Fitting an antibody to a mixed-charge face of arsenate reductase

The target is arsenate reductase from a Xanthomonadales bacterium, and the site lies mostly on its helices. Its chemistry is awkward. Small nonpolar patches, formed by residues such as Ala39, Leu46, Ala75 and Val78, sit among side chains of both charges: Lys53, Arg57 and Arg70 on one hand, Glu73, Glu76 and Glu79 on the other. A binder has to fill the patches without stranding a charge or burying a polar group unpaired. The structures and the direction of every binding change here were computed, and no measurement has confirmed them.

Target sequence: MLTVYGIKQCDTCRKALKWLEAQGIDHRFHDFRVDGLSADLLQNWLGSPYAGKVVNRRSTTWRQLSDEQRQLEGAELVELLLERPTLIKRPVFTRDEIVAIGFKPAELAEL

The starting binder is an antibody Fv, numbered sequentially along each chain.

Starting heavy and light chains: VH: EVQLVESGGGLVQPGGSLRLSCAASGFSFDEGSMSWVRQAPGKGLEWVATINFDGSAKYYLDSVKGRFTISRDSSKNTLYLQMNSLRAEDTAVYYCAPTGGRSQAYWGQGTLVTVSS VL: DIQMTQSPSSLSASVGDRVTITCKASQNIYSFLAWYQQKPGKAPKTLIYLASKLHTGVPSRFSGSGSGTDFTLTISSLQPEDFATYFCLQYSNSRWTFGQGTKVEIK

Here is the predicted structure of the unmutated complex.
Amino acid sequence: MLTVYGIKQCDTCRKALKWLEAQGIDHRFHDFRVDGLSADLLQNWLGSPYAGKVVNRRSTTWRQLSDEQRQLEGAELVELLLERPTLIKRPVFTRDEIVAIGFKPAELAEL
Amino acid sequence: EVQLVESGGGLVQPGGSLRLSCAASGFSFDEGSMSWVRQAPGKGLEWVATINFDGSAKYYLDSVKGRFTISRDSSKNTLYLQMNSLRAEDTAVYYCAPTGGRSQAYWGQGTLVTVSS
Amino acid sequence: DIQMTQSPSSLSASVGDRVTITCKASQNIYSFLAWYQQKPGKAPKTLIYLASKLHTGVPSRFSGSGSGTDFTLTISSLQPEDFATYFCLQYSNSRWTFGQGTKVEIK
């Protein structure tokens, strides 16, 4: 079962869900703001091969951070992401573990 | 496969300088932090320095701060450690290591720095 | 800085024994802890990352547990190739801290 994490209002998340429906791929959507976000989930993501891609460094939220906040890693980064989930690059695709970050149909088609 | 190859070690007199290099391949070099770790003969592992993904933040062991400079070159997938004002206690095998998820899984083979008069 | 207290500093064991090594962090590091094995003259090898995740190719007799401040590496049935020194590492921030190491010797 493929789980898609993101924010319901995000255009990229909406495009991804439409594409998955068109491909006939079973999935569920997990909205960070509606369905919750946990420290356990984030530390697993930051401990995965995708750790370097979890933070969206192009986001408006990123640009608003102090220099000190932009340098956080590990435990302090988990706490920052819980406070400001819009820093998380989305959508995040999982089958228990992350299999892709960001909507790239060519990469998703290989799943 | 992830590969990390350290080089640039050697014998140097106290007060001298060396520049270590770590050539990295098999992962996205510019997505995560990189660290240097050292091990003196017969001793445990000691963290030396960390540089974040774009080089905007650098962290140092207190005893090397002001003497060592960590840097990275994403175009060459290479991590550097410039070591100045070397002391006998800097004698060690130096390893580079990526930080974060998959990176905790990988170490280079190390490069030996000997500081002796 | 976060201090890591590793115990014991050494132990003697026989092939087939269950071996337990602990690390204690001076503050909450969540699960940002790794375990390494090192033999003389060799670079460290990763056994476990994120407290409990087994690195590819590591035998299932190795396991890690714990979170927060208290962490354990267990070898369920010690093998001849497991006589080595073991280290923990906290990587919950940019200033890494290693445990002092535990030398596992043949009895």

The first candidate carried heavy S33E, heavy G100A, light F32L and light S94F. Compared with the incumbent, the set was predicted to reduce affinity for the target by a large margin, so the start stayed in place. Light Phe32 had packed on Gln43, Leu46, Gly74, Ala75 and Val78, while heavy Ser33 and light Ser94 each hydrogen-bonded to Glu73. The model could not settle the changed antibody on the site. Placing heavy Glu33 near Glu73 may have set like charges against each other, but the four mutations cannot be separated.

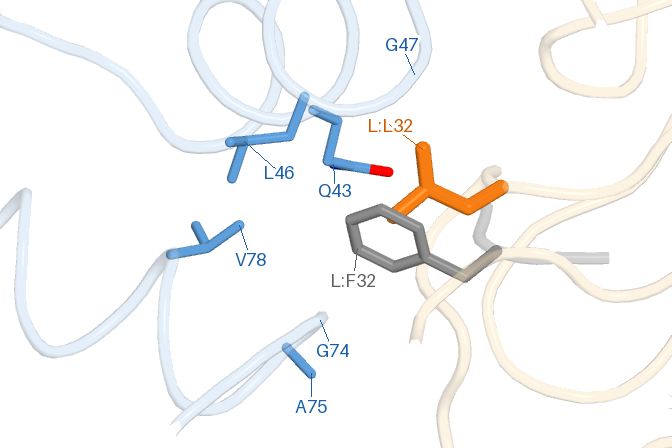
Light F32L with target residues Gln43, Leu46, Gly47, Gly74, Ala75 and Val78; old side chain gray, new one orange, target blue. Here and below, any dashes link polar atoms that lie close in one sampled model; the discussion ignores those that don't recur across predictions.

Next came heavy S56T, heavy Y59W, light Y30D and light S94N. With these mutations, the binder was predicted to show a large loss in affinity relative to the incumbent, which was kept. Light Tyr30 had packed on Ala39, Gln43 and Ala75 and hydrogen-bonded to Glu79. No dependable placement emerged for the new version. Aspartate gives up the aromatic ring and brings a negative charge toward Glu79, a plausible part of the problem, though not an isolated one.

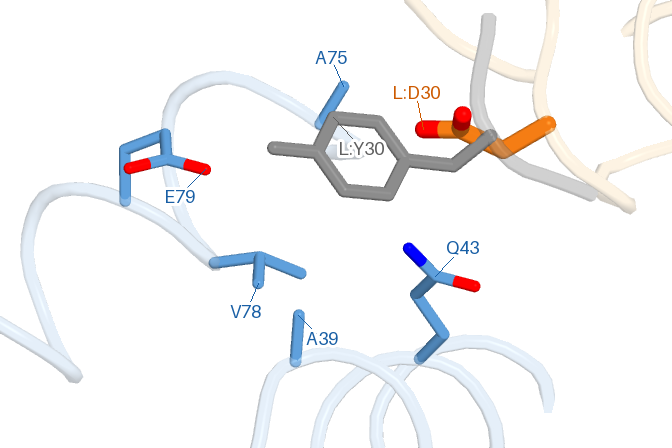
Light Y30D with target residues Ala39, Gln43, Ala75, Val78 and Glu79.

The third candidate paired heavy N52S with light S92A. Relative to the incumbent, the pair was predicted to favor complex formation with the target, and it became the new incumbent. Heavy Asn52 had only grazed Glu73; Ser52 hydrogen-bonded to Gln71, and the unchanged heavy Ser56 gained a hydrogen bond to the same residue. Light residue 92 kept its backbone-to-backbone hydrogen bond with Ala75, as might be expected of a contact that does not use the side chain. The two mutations were not tested apart.

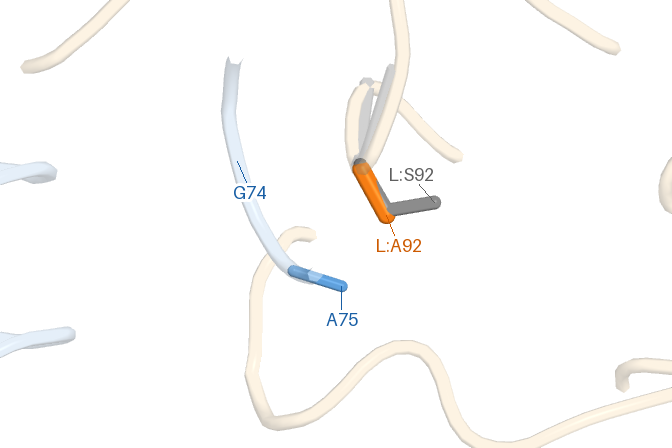
Light S92A with target residues Gly74 and Ala75.

Heavy E31F was then tried alone. Carrying it, the binder was predicted to form an interaction with the target far weaker than that of the incumbent, which remained. Glu31 had packed on Gly52 and Lys53, and with Phe31 the complex could not be modelled with confidence. A likely reason is that phenylalanine puts a nonpolar ring beside a lysine that favors a polar or acidic partner.

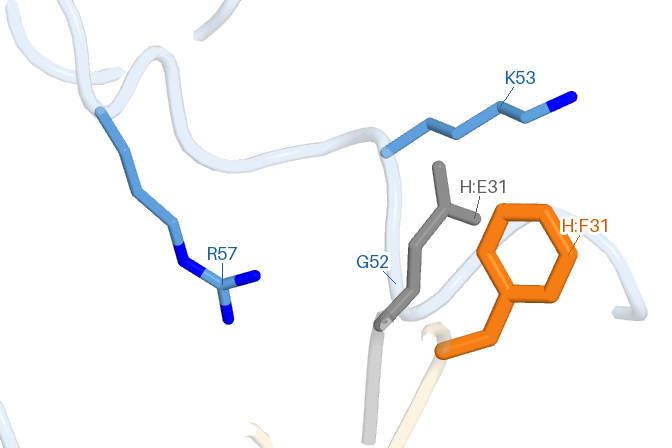
Heavy E31F, laid onto the earlier design's pose, with target residues Gly52, Lys53 and Arg57.

Heavy R102S, compared with the incumbent, was predicted to enhance affinity for the target, and it was carried forward. Arg102 had packed on Pro49 and made a backbone-to-backbone hydrogen bond with Gly47. Ser102 kept both contacts and added a backbone bond with Ser48. The arginine's length and charge were apparently not needed beside a proline.

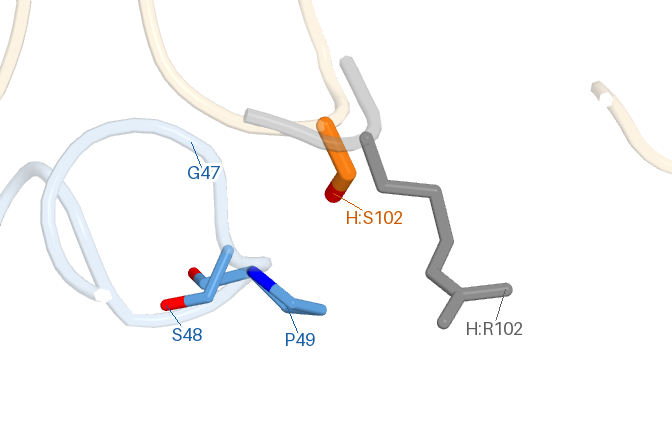
Heavy R102S with target residues Gly47, Ser48 and Pro49.

Heavy E31F came up again, now on the improved background. With it, the binder was predicted to show a large loss in affinity relative to the incumbent, and it was set aside. In this incumbent, Glu31 packed on Gly52, formed a salt bridge with Lys53 and hydrogen-bonded through its backbone to Arg57. Phe31 kept only a marginal touch on Gly52. The whole pose shifted, and the heavy Ser52 and Ser56 bonds to Gln71 were lost, along with a backbone bond between heavy Gly101 and Leu46. The nonpolar ring again looks like a poor partner for Lys53.

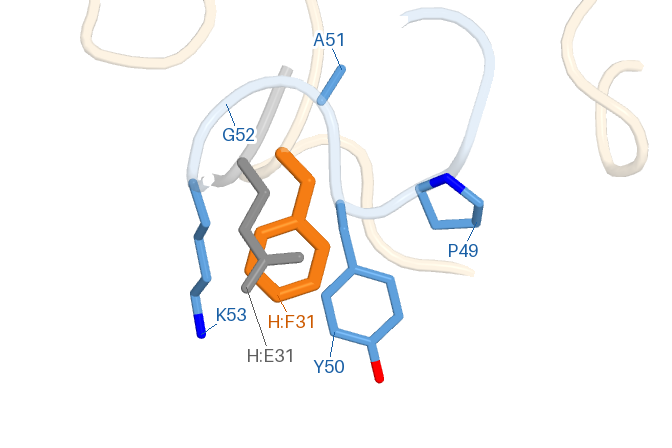
Heavy E31F, with the old binder laid onto the new pose, and target residues Pro49, Tyr50, Ala51, Gly52 and Lys53.

Relative to the incumbent, heavy S103P was predicted to leave complex formation with the target essentially unaffected, and the incumbent was retained. Neither Ser103 nor Pro103 held a steady contact. Neighboring Ser102 did lose its backbone bond with Gly47 and its packing on Pro49, yet the prediction hardly moved, and the contacts do not say why.

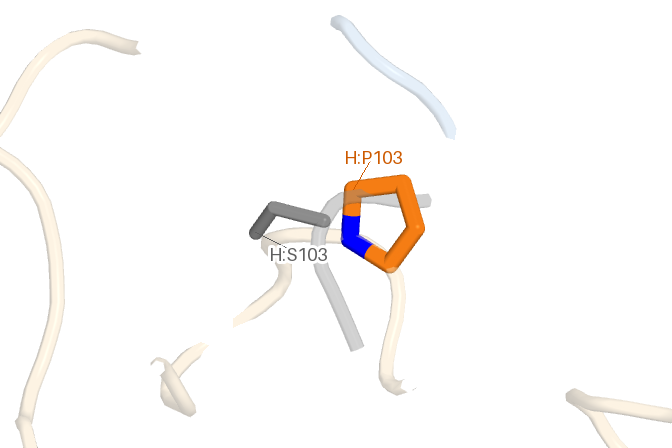
Heavy S103P, with no target residue close enough to be drawn.

The following candidate combined heavy F53W, heavy S102R, light S31N and light F32W. It was predicted to form an interaction with the target far weaker than that of the incumbent, which held its place. Heavy Phe53 had packed on Arg57 and Trp62, and light Phe32 on its cluster around Leu46 and Val78. The modelled complex lost its definition. Tryptophan is bulkier than phenylalanine and may have been too large at either position, but the mixture, which also restored Arg102, leaves the cause open.

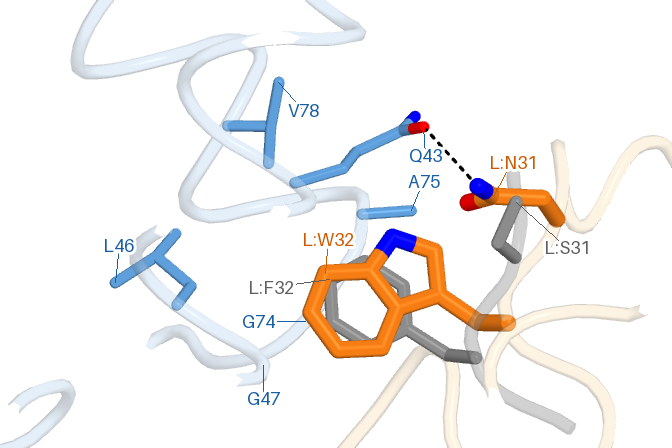
Light F32W and S31N with target residues Gln43, Leu46, Gly47, Gly74, Ala75 and Val78.

Heavy E31Q, heavy F53L, light S31A and light L50F, compared with the incumbent, were together predicted to preserve affinity for the target, so nothing was carried forward. Heavy Gln31 and Leu53 lost their steady contacts, including the salt bridge to Lys53. Light Ala31 kept its backbone bond to Gln43 but not the side-chain one, and light Phe50 packed on Asn44 as well as Gln43 and Gly47. That added packing may have offset some losses, though the contacts alone do not account for the parity.

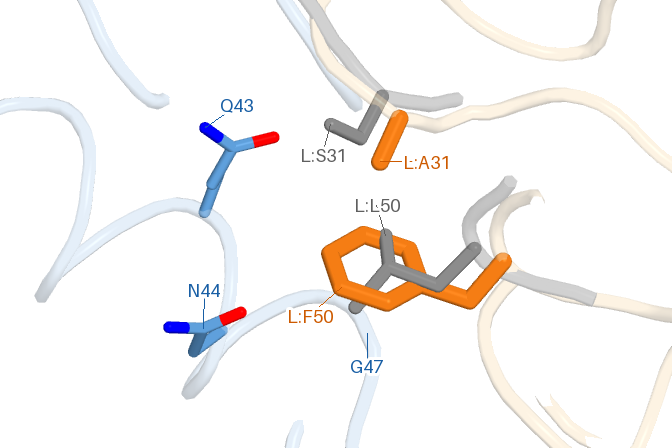
Light L50F and S31A with target residues Gln43, Asn44 and Gly47.

With heavy E31D, the binder was predicted to show rough parity in affinity with the incumbent, which stayed. Asp31 still packed on Gly52 and kept the salt bridge with Lys53, losing only the backbone bond to Arg57. Aspartate is shorter than glutamate but carries the same charge, which probably explains the tolerance.

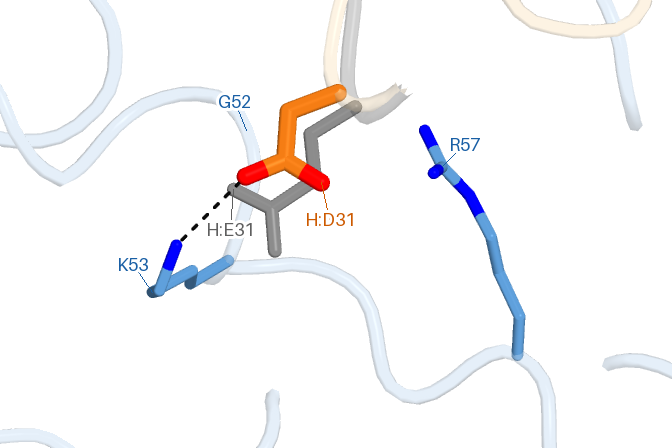
Heavy E31D with target residues Gly52, Lys53 and Arg57.

Relative to the incumbent, the combination of heavy S28T, heavy G32L, heavy S103P and light I29L was predicted to favor complex formation with the target, and it became the new incumbent. Direct changes were small: heavy Leu32 brushed Gly52 and light Leu29 brushed Ala75. Nearby, heavy Glu31 gained packing on Lys53 and light Tyr30 on Glu79, while heavy Ser102 lost its backbone bond with Gly47. S103P alone had made little difference, so the benefit probably needed at least one of the others.

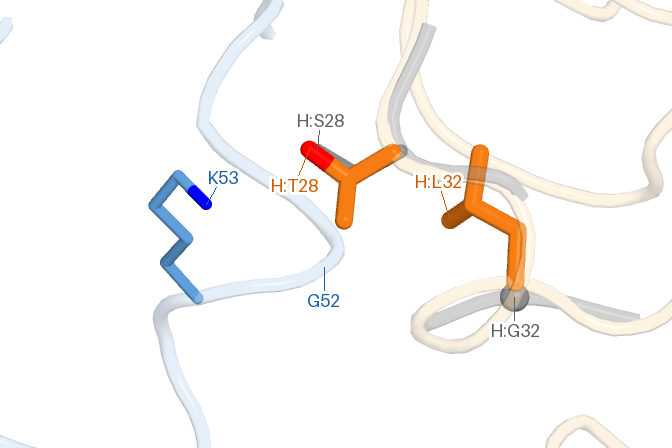
Heavy S28T and G32L with target residues Gly52 and Lys53.

Carrying light F32Y, the binder was predicted to form an interaction with the target far weaker than that of the incumbent, which was kept. Tyr32 still packed on Gln43, Gly74, Ala75 and Val78 but lost Leu46. Contacts also disappeared at heavy Glu31, heavy Gly101 and light Leu50. The added hydroxyl probably suits this largely nonpolar pocket badly.

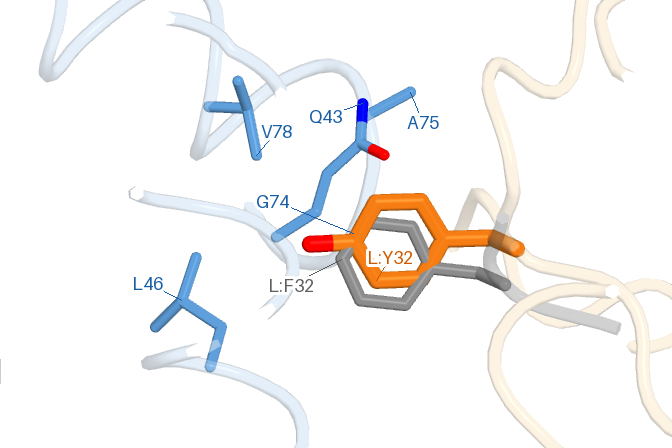
Light F32Y with target residues Gln43, Leu46, Gly74, Ala75 and Val78.

Light Y30F with light Y91F, compared with the incumbent, was predicted to preserve affinity for the target, leaving the incumbent unchanged. Phe30 lost the hydrogen bond to Glu79 and the packing on Gln43 but still covered Ala39, Ala75, Val78 and Glu79. Phe91 merely brushed Gly74. The aromatic ring at position 30 seems to matter more than its hydroxyl.

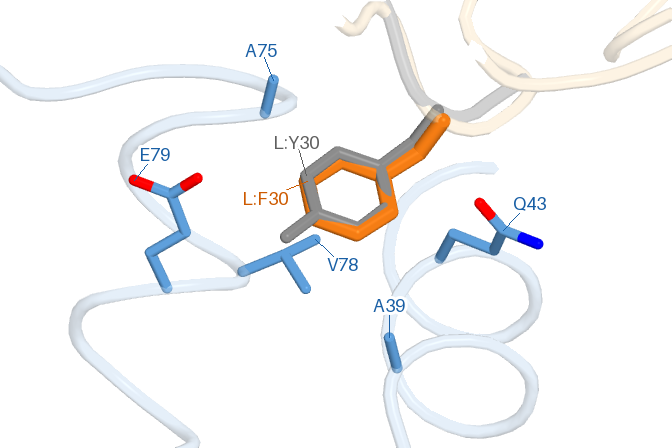
Light Y30F with target residues Ala39, Gln43, Ala75, Val78 and Glu79.

With heavy S33N, the binder was predicted to show about the same affinity as the incumbent, which remained. Asn33 kept the hydrogen bond to Glu73 and packed on it too, while heavy Thr99 and light Ser94 gained bonds to the same glutamate. Asparagine, also polar and uncharged, probably replaces serine without much penalty; why the extra bonds brought no predicted gain is unclear.

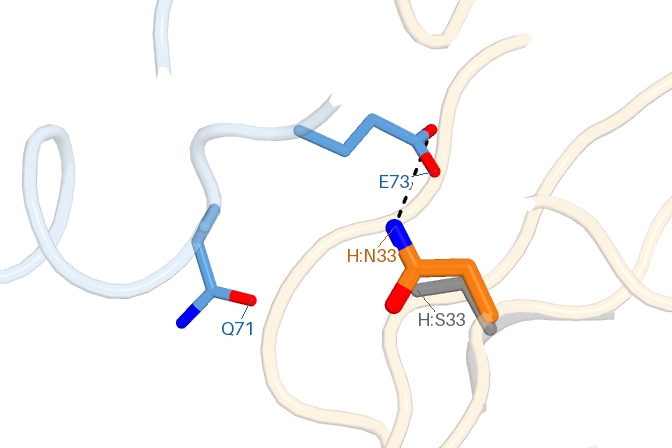
Heavy S33N with target residues Gln71 and Glu73.

Relative to the incumbent, light F32H was predicted to disfavor complex formation with the target strongly, and it was dropped. Phe32's packing on Gln43, Leu46, Gly74, Ala75 and Val78 gave way to a complex the model could not define. Histidine is aromatic but more polar, likely a poor match for the nonpolar surface here.

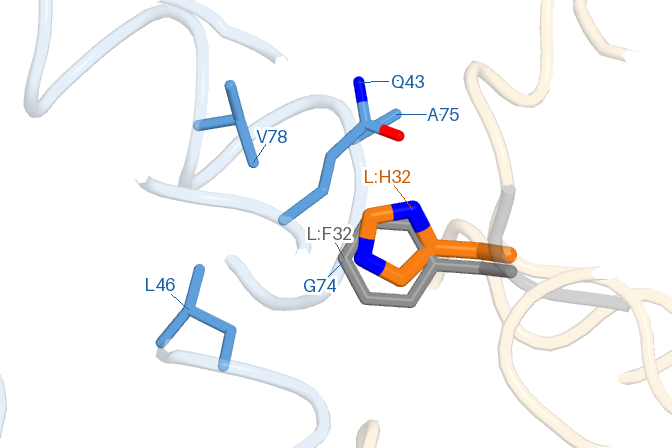
Light F32H with target residues Gln43, Leu46, Gly74, Ala75 and Val78.

The last candidate joined heavy A57L, heavy G100N, light L29F and light S31R. It was predicted to form an interaction with the target weaker than that of the incumbent, which therefore stood. Light Arg31 gained a salt bridge with Asp40 and a hydrogen bond to Asn44, and heavy Asn100 packed on Ala51, while heavy Gly101 lost its backbone bond with Leu46. More contacts did not mean a better prediction, and the contacts do not settle why.

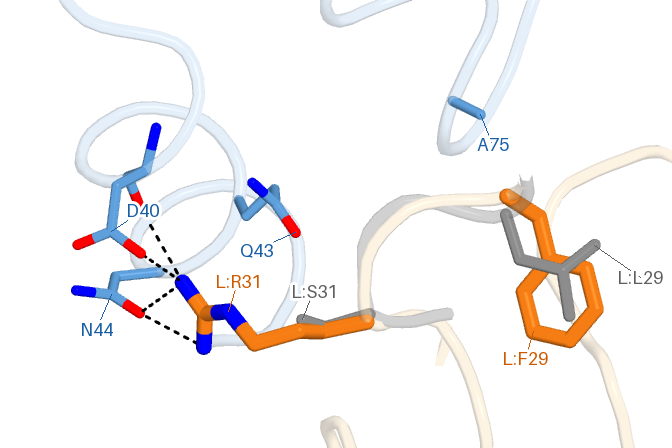
Light S31R and L29F with target residues Asp40, Gln43, Asn44 and Ala75.

The best design overall was therefore the one carrying heavy S28T, G32L, N52S, R102S and S103P with light I29L and S92A. It was predicted to bind far better than the start.

Final heavy and light chains: VH: EVQLVESGGGLVQPGGSLRLSCAASGFTFDELSMSWVRQAPGKGLEWVATISFDGSAKYYLDSVKGRFTISRDSSKNTLYLQMNSLRAEDTAVYYCAPTGGSPQAYWGQGTLVTVSS VL: DIQMTQSPSSLSASVGDRVTITCKASQNLYSFLAWYQQKPGKAPKTLIYLASKLHTGVPSRFSGSGSGTDFTLTISSLQPEDFATYFCLQYANSRWTFGQGTKVEIK

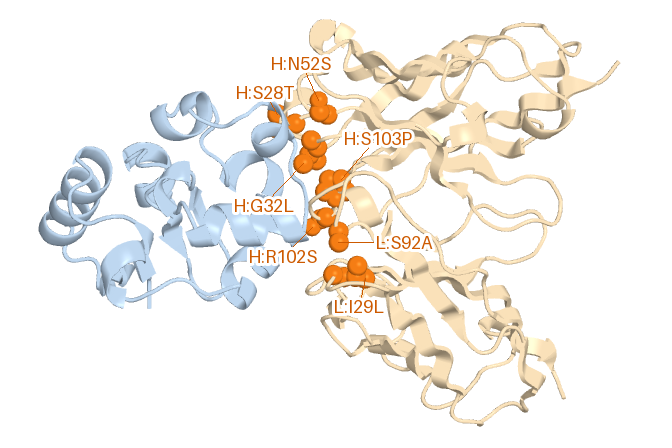
The whole final complex, target pale blue and binder pale orange, with side chains that differ from the start as orange spheres.

What the predictions favor, then, is a nonpolar anchor ringed by modest polar contacts. Light 32 is the clearest case: phenylalanine fits against Leu46, Ala75 and Val78, tyrosine and histidine each cost heavily on their own, and leucine and tryptophan appeared only in failing mixtures. Light 30 wants an aromatic ring, with or without the hydroxyl; an acid near Glu79 looks risky, though it was never tested alone. Heavy 31, facing Lys53, suits glutamate or aspartate, and phenylalanine is the residue to avoid. Glutamine passed there, but only in a mixture.

Heavy 33 favors a small, uncharged polar residue, serine or asparagine, beside Glu73. Serines at heavy 52 and 56 can reach Gln71, and serine is favored over arginine at heavy 102, near Pro49. Heavy 53 and light 50 offer nonpolar packing, with some latitude in the residue. At light 31 a small side chain is the safer choice, since arginine came only with a weaker mixture. Backbone bonds from heavy Gly101 to Leu46 and light Ala92 to Ala75 complete the interface. Above all, the predictions reward side chains that match their neighbors in polarity and charge, not the sheer number of contacts.